# Designing a nanobody against a Microbacteriaceae thioredoxin domain

An arginine in a surface loop is the most distinctive residue of this site, offering a positive charge and a long stem to pack against, beside a phenylalanine and a methionine. The target was a thioredoxin domain-containing protein from Microbacteriaceae, and the sequence used may be just one domain of it. All structures and binding effects here were computed, reflecting how a structure prediction model judged each interface, and none was measured.

Target sequence: MTVGRFLGTRPERGVPMSDPALVPGAALADAKVTTSDGRIVALSELLGGNPAVIHFMRTATCSACMAHGKVLGKLAEQGRLGTARVVFLTAGGAADAAQVEKVLTPPVAVAAVGADHSAFGLKRSGQFQQSATIVVDSDMVVRQATLAAMPHKSFDRVATIAAIDGMAAA

Starting nanobody: QVQLQESGGGLVQPGGSLRLSCAASGSIASLNYMGWYRQPPGKQREWVATILDEDIVAYADSVKGRFAISRDNAKNTVYLQMNDLKPEDTAVYYCNALSERGESWGQGTQVTVSS

The two are predicted to dock like this:
């Protein structure tokens, strides 16, 4: 993050948080998100005071992200994620969230974040939006994060479950 | 620079089976995942199935239990075995892949389930 940037001055447009923002111990930004019915809510309201597994989708049509959502949905149904909510965040608006909801159904929740994931410190380079899966505790503090430019690498099932288990055992 | 070629579509009666193939060529060294979408008449393209590097597979609810995705890495080909086909499965089926050079789509292959 800071090592890879520079020591001099650069424009800070489009990335409200420093890179990397999604590391263990960091507070996840409580940005506004849009539900499929058009409501705009703070992310914290969507999580309802629960821990969460949050996936930042490359695009609303990302097939690897759909696969991750099916895995995470099944883990949630099996009780493997404790009390954690599962939330998928897509770029776009209500219509994009609605499209994802056709594939990813409860217990997976879906919302849209606007132009890109920059509010959460994720970058976009040309046509590639960095995607990620993170675990946050009930205070929205990051406990584990898997970030990738290529979406098939943006979810680590073992690390995710380990982070969930680690929070429960504390 | 990845080129995708679908094949195996056709006309089939309800309850029948088809096997679609998607062969990848070109700059395939950076190919990361492959998937299938379909576009029913007059509707938007919808996700069907995905296979990832570790042979992790996922399916849309509407096809789970009836369709099976698989890969032959030696041939750089992904398959979609479609069983117990229904009129609702009628669509153009598109293969999709993502590489470091971007997203690629095939030209599509028509699957028609009905008389």
């Amino acid at each position: 993050m800071t090592v890879g940037r520079f020591l001099g001055t650069r424009p800070e447009r489009g990335v409200p948080m420093s890179d990397p923002a999604l590391v263990p111990g960091a507070a996840l930004a409580d940005a506004k998100v849009t539900t499929s019915d058009g409501r705009i809510v703070a992310l914290s309201e969507l999580l309802g005071g629960n821990p969460a597994v949050i996936h930042f989708m490359r695009t609303a049509t990302c097939s690897a992200c759909m696969a991750h959502g099916k895995v995470l949905g099944k883990l949630a149904e099996q009780g493997r994620l404790g009390t954690a909510r599962v939330v998928f965040l897509t770029a776009g608006g209500a219509a994009d969230a609605a499209q994802v909801e056709k594939v990813l159904t409860p217990p997976v929740a879906v919302a849209a974040v606007g132009a890109d994931h920059s509010a959460f410190g994720l970058k976009r380079s040309g046509q590639f939006q960095q995607s990620a899966t993170i675990v946050v505790d009930s205070d929205m503090v990051v406990r584990q994060a898997t970030l990738a430019a290529m979406p098939h690498k943006s979810f680590d099932r073992v690390a995710t479950i380990a982070a969930i288990d680690g929070m429960a055992a504390a | 620079q990845v080129q995708l070629q679908e094949s195996g579509g056709g006309l089939v009666q309800p309850g029948g089976s088809l096997r679609l193939s998607c062969a990848a060529s070109g700059s395939i060294a950076s190919l990361n995942y492959m998937g299938w979408y379909r576009q029913p008449p007059g509707k938007q393209r919808e996700w069907v199935a995905t296979i990832l590097d570790e042979d992790i597979v996922a399916y849309a609810d509407s096809v789970k239990g009836r369709f099976a995705i698989s890969r032959d890495n030696a041939k750089n080909t992904v398959y979609l075995q479609m069983n117990d086909l229904k009129p609702e499965d009628t669509a153009v089926y598109y293969c999709n892949a993502l590489s470091e050079r971007g997203e690629s789509w095939g030209q599509g292959t028509q699957v028609t389930v009905s008389s």

Residues are numbered sequentially along each chain, without an antibody numbering scheme. Every swap was made in the nanobody, and each round was compared with the parent sequence, the best design up to that point.

In the starting model, the nanobody's framework and CDR2 lay along the target helix bearing S63, A64, M66, A67 and K70. CDR1 reached the target's H152, and CDR3 met its R58, M150 and P151.

## Round 1: Y33->M/S99->G

Y33 in CDR1 packed against the target's A64 and H152, while S99 in CDR3 only grazed its F128 and M150. Predicted binding was sharply reduced, and the variant could not be placed confidently on the target. Methionine may have suited the tyrosine's space poorly, or glycine may have loosened CDR3, but the pair did not separate these possibilities.

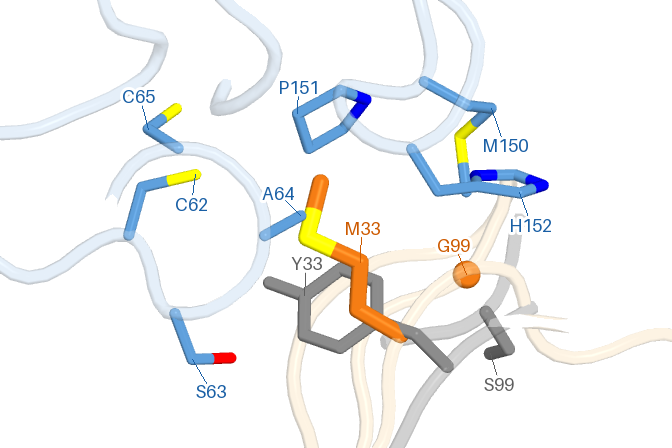
Y33->M/S99->G laid onto the parent's pose near target A64, M150 and H152, with old side chains gray, new ones orange and target residues blue. Here and below, any dashes link polar atoms that lie close in one sampled model; the text counts only contacts that most of the models share.

## Round 2: L52->Q/A58->Q

Both positions were in CDR2, where L52 rested on the target's A64 and A67, and A58 on its A67 and K70. The predicted effect was strongly negative, with no reliable pose. Alanines offer no side-chain hydrogen bonds, so polar glutamines were probably a poor match for this face of the helix.

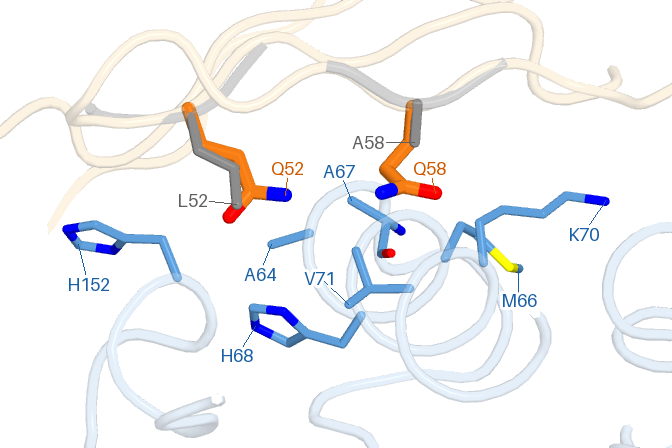
L52->Q/A58->Q laid onto the parent's pose beside target A64, A67 and K70.

## Round 3: D53->R/S99->K

D53 in CDR2 lay at the edge of the target's H152 and K153, and S99 brushed its F128 and M150. The pair was predicted to diminish binding greatly and left the pose uncertain. Arginine may have been repelled by the target's K153, or the lysine may have been too long and charged for its place in CDR3.

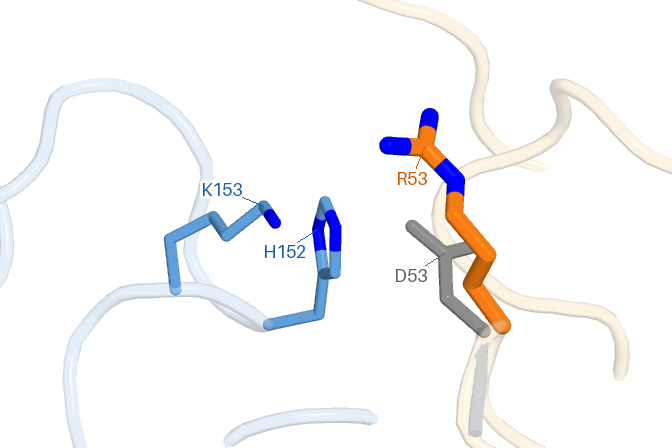
D53->R beside target H152 and K153.

## Round 4: E100->K/G102->E

These CDR3 residues made only glancing contact, E100 with the target's F128 and M150, and G102 with its Q127 and F128. Predicted binding fell steeply, and no dependable complex emerged. Such faint contacts did not explain the loss. Glycine permits backbone angles that other residues resist, so a change in loop shape was one possibility.

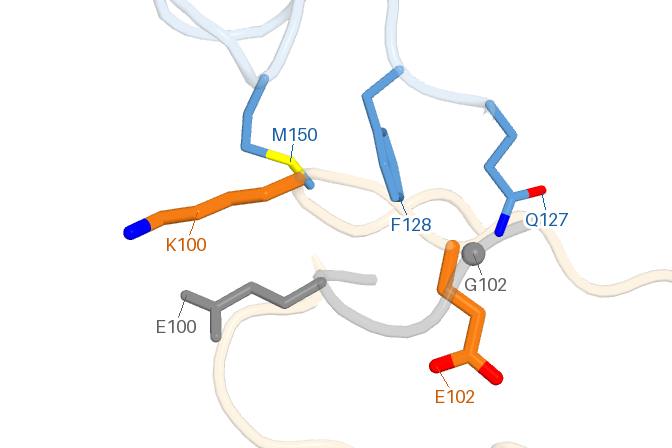
E100->K/G102->E laid onto the parent's pose near target Q127, F128 and M150.

## Round 5: R101->W/G102->T

R101 and G102 in CDR3 both skimmed the target's Q127 and F128. Here the predicted effect was heavily negative. The tryptophan only brushed the target's F128 and M150, the threonine made no lasting contact, and the nanobody's L98 stopped packing on target R58. That loss at an unedited position suggested that the loop had shifted.

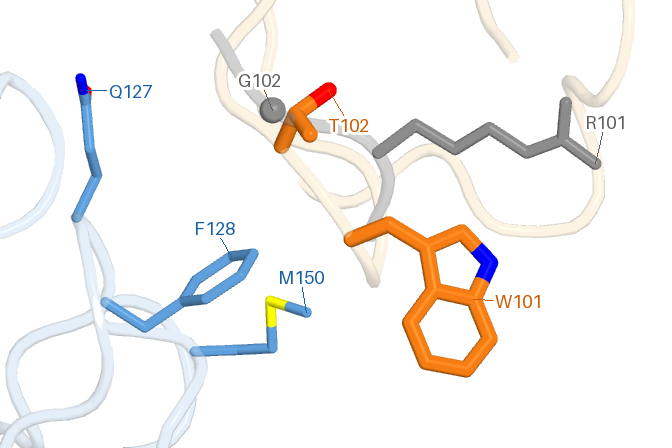
R101->W/G102->T near target Q127, F128 and M150.

## Round 6: A58->E

The nanobody's A58, which sat against the target's A67 and K70, was swapped alone. Predicted binding was greatly reduced, and the pose became unreliable. Glutamate might have paired with target K70, but the nanobody's D61 already did so. Together with the earlier glutamine, this suggested that the position had little room for a long polar side chain.

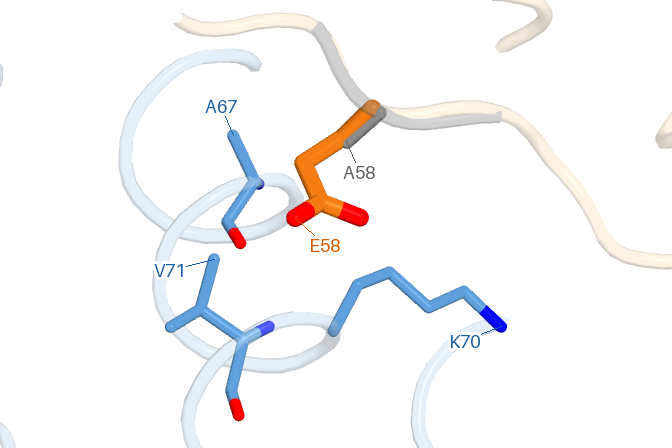
A58->E laid onto the parent's pose beside target A67, K70 and V71.

## Round 7: L98->M

L98 in CDR3 packed on the target's R58, M150 and P151. The swap was predicted to boost binding, and the variant became the parent sequence. Methionine kept the contacts with target R58 and M150 but gave up P151, and the backbone of framework R45 gained a hydrogen bond to target Q99. An unbranched, flexible side chain may have settled more easily here while remaining hydrophobic.

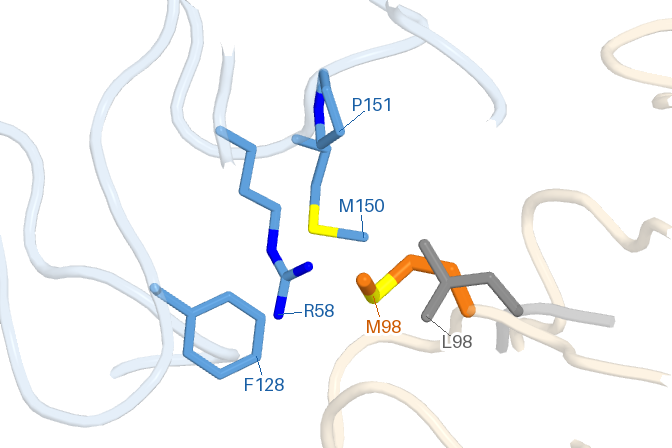
L98->M among target R58, F128, M150 and P151.

## Round 8: S99->P/E103->D

In the new parent, S99 still only grazed the target's F128 and M150, while E103 in CDR3 formed a salt bridge with target R58 and a backbone hydrogen bond to target Q127. The predicted effect was strongly negative, and no trustworthy pose was found. Aspartate kept the charge but may have been too short to reach the arginine. Proline could equally have distorted the loop.

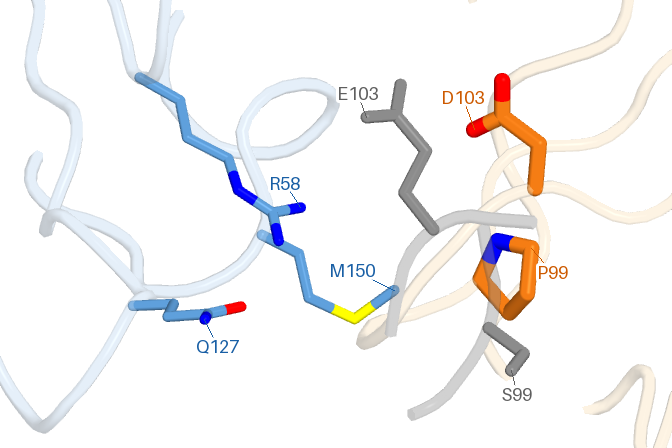
S99->P/E103->D near target R58, Q127 and M150.

## Round 9: L52->N/E100->G

L52 packed on the target's A64, and E100 lightly touched its F128 and M150. Predicted binding dropped far below the parent's, without a settled pose. As in round 2, a polar amide had replaced the leucine, which hinted at a need for hydrophobic packing. Both tests included another swap, however, and here glycine may have slackened CDR3.

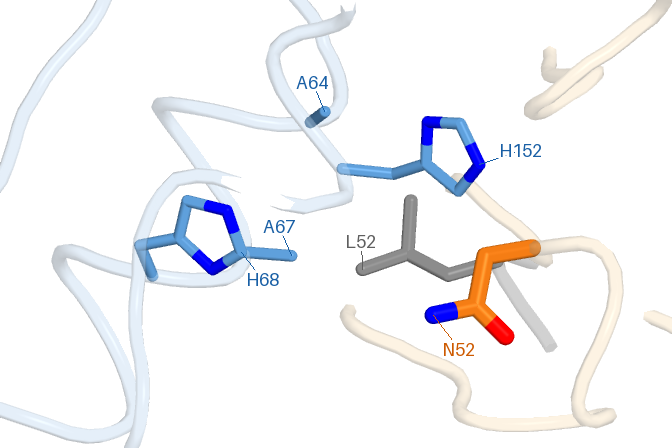
L52->N laid onto the parent's pose near target A64, A67 and H152.

## Round 10: M34->V

M34 in CDR1 had no consistent contact with the target. Predicted binding was improved, and the swap was carried forward alongside L98->M. Valine itself hardly reached target S63, but the nanobody's Y33 gained a hydrogen bond to target R58, and its M98 now packed on target F128. Position 34 usually points into a nanobody's core, so the smaller residue probably acted by adjusting the neighbouring loops.

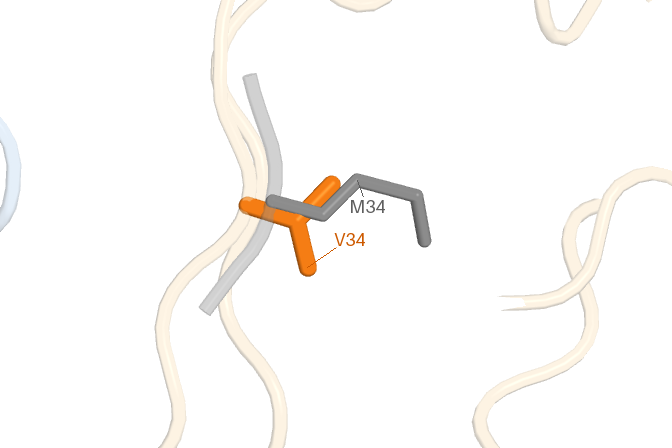
M34->V, with no target residue close enough to be drawn.

## Round 11: N32->L/M98->D

N32 in CDR1 lay against the target's H152, and M98 against its R58, F128 and M150. Together the swaps were predicted to diminish binding severely.

Leucine kept the H152 contact, and the nanobody's L52 gained packing on target A67. Aspartate formed a salt bridge with target R58 and still touched M150, but lost F128. Meanwhile the nanobody's Y33 and E103 both lost their bonds to R58, and E103 lost its hydrogen bond to target Q127. The aspartate may have displaced the arginine's existing partners while sacrificing hydrophobic packing, although N32->L could have contributed.

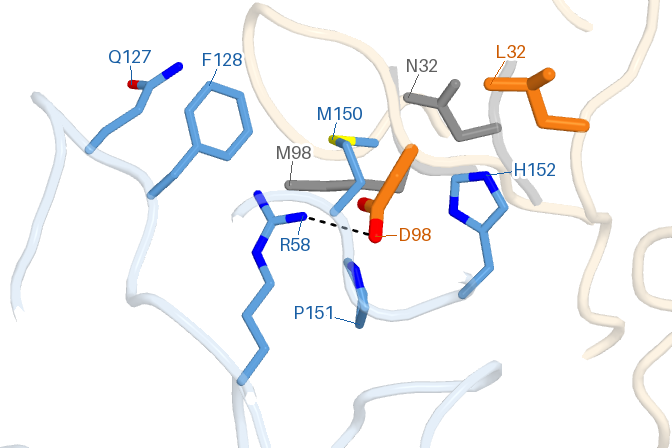
N32->L/M98->D near target R58, F128, M150 and H152.

## Round 12: Y33->N/S99->T

Y33 was hydrogen-bonded to the target's R58 and packed on its A64, P151 and H152, while S99 remained at the fringe of its F128 and M150. The predicted effect was positive, and both swaps entered the parent sequence.

Asparagine retained only the H152 contact, and threonine touched as lightly as serine had. Elsewhere, the nanobody's T50 gained a hydrogen bond to target S63, L52 reached target H152 and M98 reached target P151, though W47 lost its packing on S63. Removing the ring may have let neighbours seat more closely, or threonine may have steadied CDR3. Neither swap was tested alone, and round 1 had shown that removing the tyrosine did not guarantee a gain.

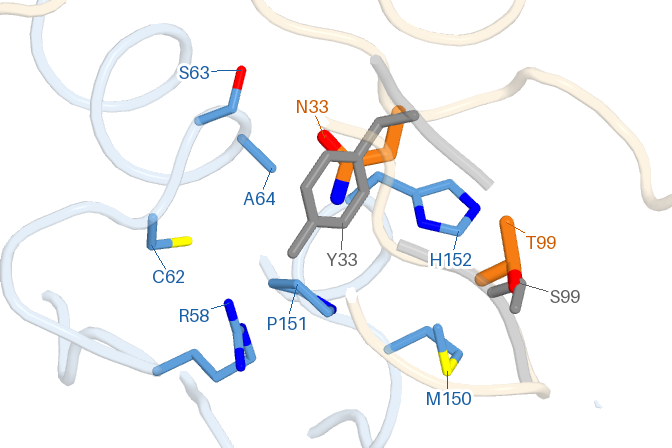
Y33->N/S99->T near target R58, A64, M150, P151 and H152.

## Round 13: D53->H

By this stage D53 formed a salt bridge with the target's K153. Predicted binding was essentially unchanged, so the parent was kept. Histidine lost the bridge and merely brushed target H152. The charge pair therefore seemed dispensable, perhaps because it was exposed to water at the rim of the interface.

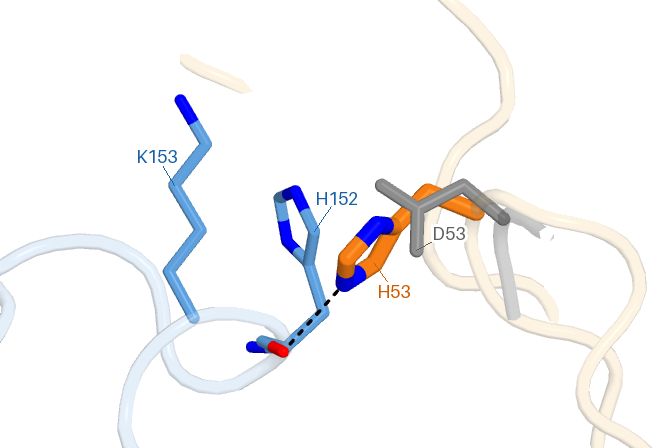
D53->H beside target H152 and K153.

## Round 14: N33->R

The nanobody's N33 packed on the target's H152. Changing it to arginine greatly reduced predicted binding and left no credible pose. Size alone was an unlikely cause, since tyrosine had fitted here. A long, positively charged side chain close to target R58 was a more plausible one.

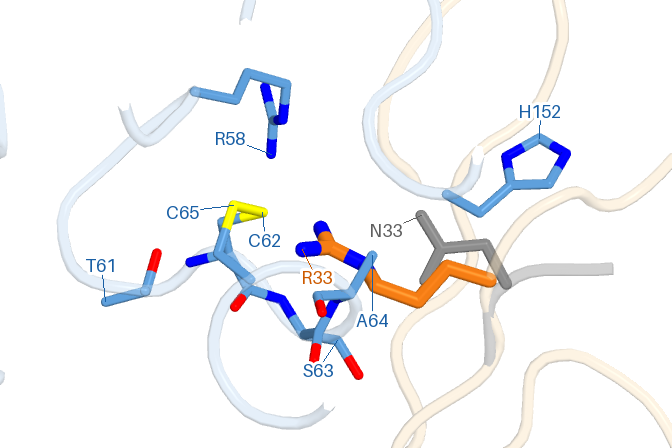
N33->R laid onto the parent's pose near target R58, S63, A64 and H152.

## Round 15: M98->T/G102->M

M98 packed on the target's R58, F128 and P151, and G102 skirted its Q127 and F128. The predicted effect was large and negative. Threonine kept R58 and P151 but missed F128, while the new methionine only grazed target R58 and F128. The nanobody's E100 gained packing on target M150, yet E103 lost its bonds to target R58 and Q127. Shorter reach at 98 and an altered loop at 102 could both have mattered.

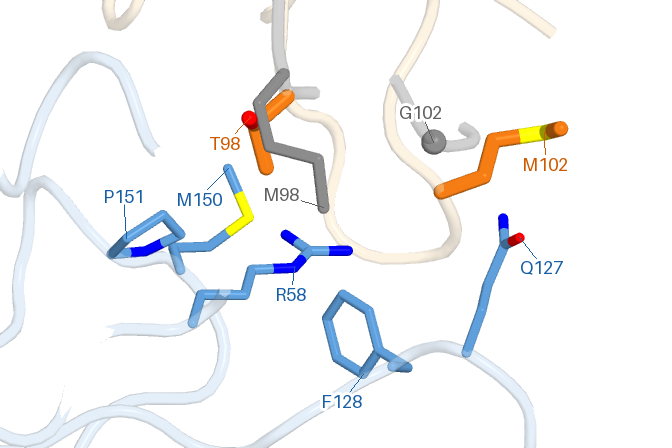
M98->T/G102->M near target R58, Q127, F128 and P151.

## Round 16: G102->S

G102, with its faint contacts to the target's Q127 and F128, was swapped alone. Predicted binding was reduced. Serine hardly touched target R58, and although the nanobody's W47 regained target S63, M98 lost target F128 and E103 lost its salt bridge with R58. Every variant lacking this glycine had fared worse, so it probably allowed a loop shape that positioned M98 and E103.

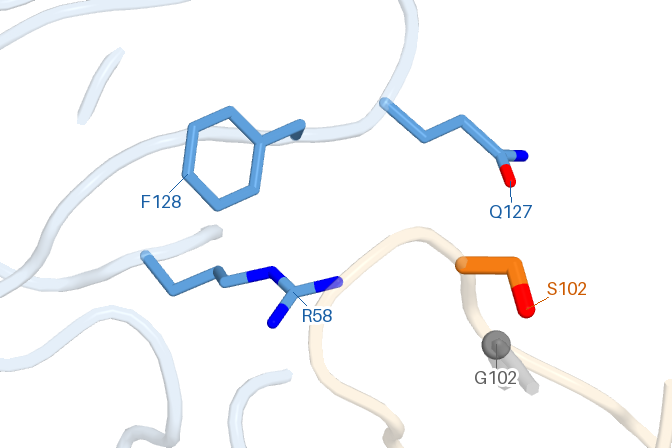
G102->S near target R58, Q127 and F128.

## Round 17: N96->Y

N96, at the base of CDR3, made marginal contact with the target's S63. Tyrosine was predicted to diminish binding drastically, and the complex could not be modelled with confidence. The ring may have crowded the space near target S63 and R58, or disturbed the foot of the loop.

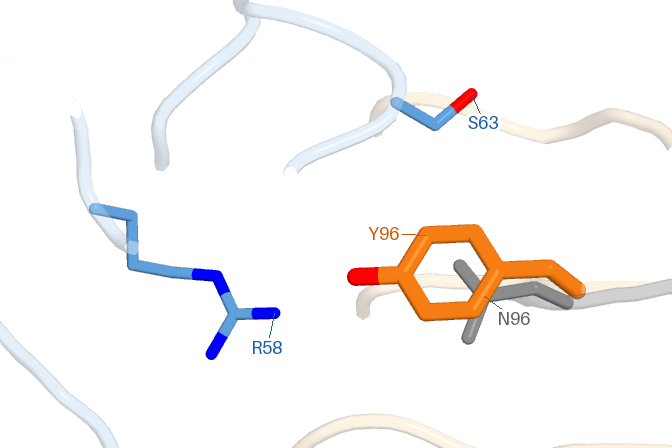
N96->Y laid onto the parent's pose near target R58 and S63.

## The resulting design

The best design overall came from round 12 and carried Y33->N/M34->V/L98->M/S99->T. Its predicted binding was greatly improved over the start, and its interface was modelled with confidence.

Final nanobody: QVQLQESGGGLVQPGGSLRLSCAASGSIASLNNVGWYRQPPGKQREWVATILDEDIVAYADSVKGRFAISRDNAKNTVYLQMNDLKPEDTAVYYCNAMTERGESWGQGTQVTVSS

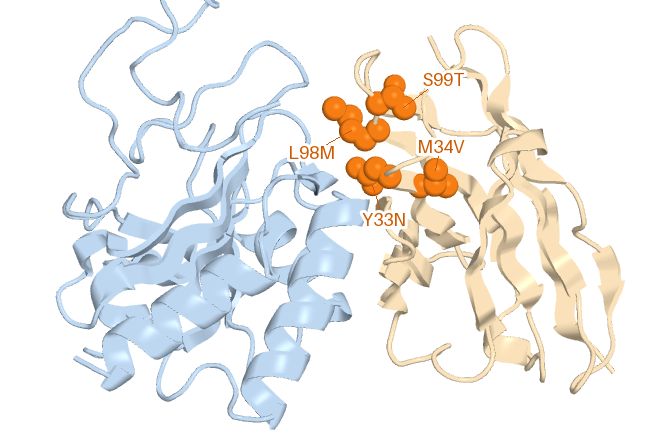
The whole final complex, with the target pale blue, the nanobody pale orange and the side chains that differ from the start as orange spheres.

## What this target wants from a binder

Around target R58, the predictions favored a flexible hydrophobic residue at nanobody position 98, with methionine also covering target F128 and P151. Glutamate at 103 supplied the arginine's charge partner, apparently helped by glycine at 102. Variants with aspartate or threonine at 98, or aspartate at 103, fared poorly, though each carried a second swap.

Along the target helix, the models favored a small residue at nanobody position 58 and, less certainly, leucine at 52. The nanobody's Y37 and T50 hydrogen-bonded to target S63, W47 packed on target M66, K70 and V103, and D61 paired with K70. These supporting residues were never swapped.

Near target H152, the favored design had asparagines at nanobody positions 32 and 33, with valine at 34 and threonine at 99 nearby, while position 53 tolerated histidine. The predictions argued against arginine at 33, long polar residues at 58, a bulky ring at 96 and any tested replacement of G102. Positions with little direct contact still deserved care, since swaps at 34 and 102 changed how other residues met the target.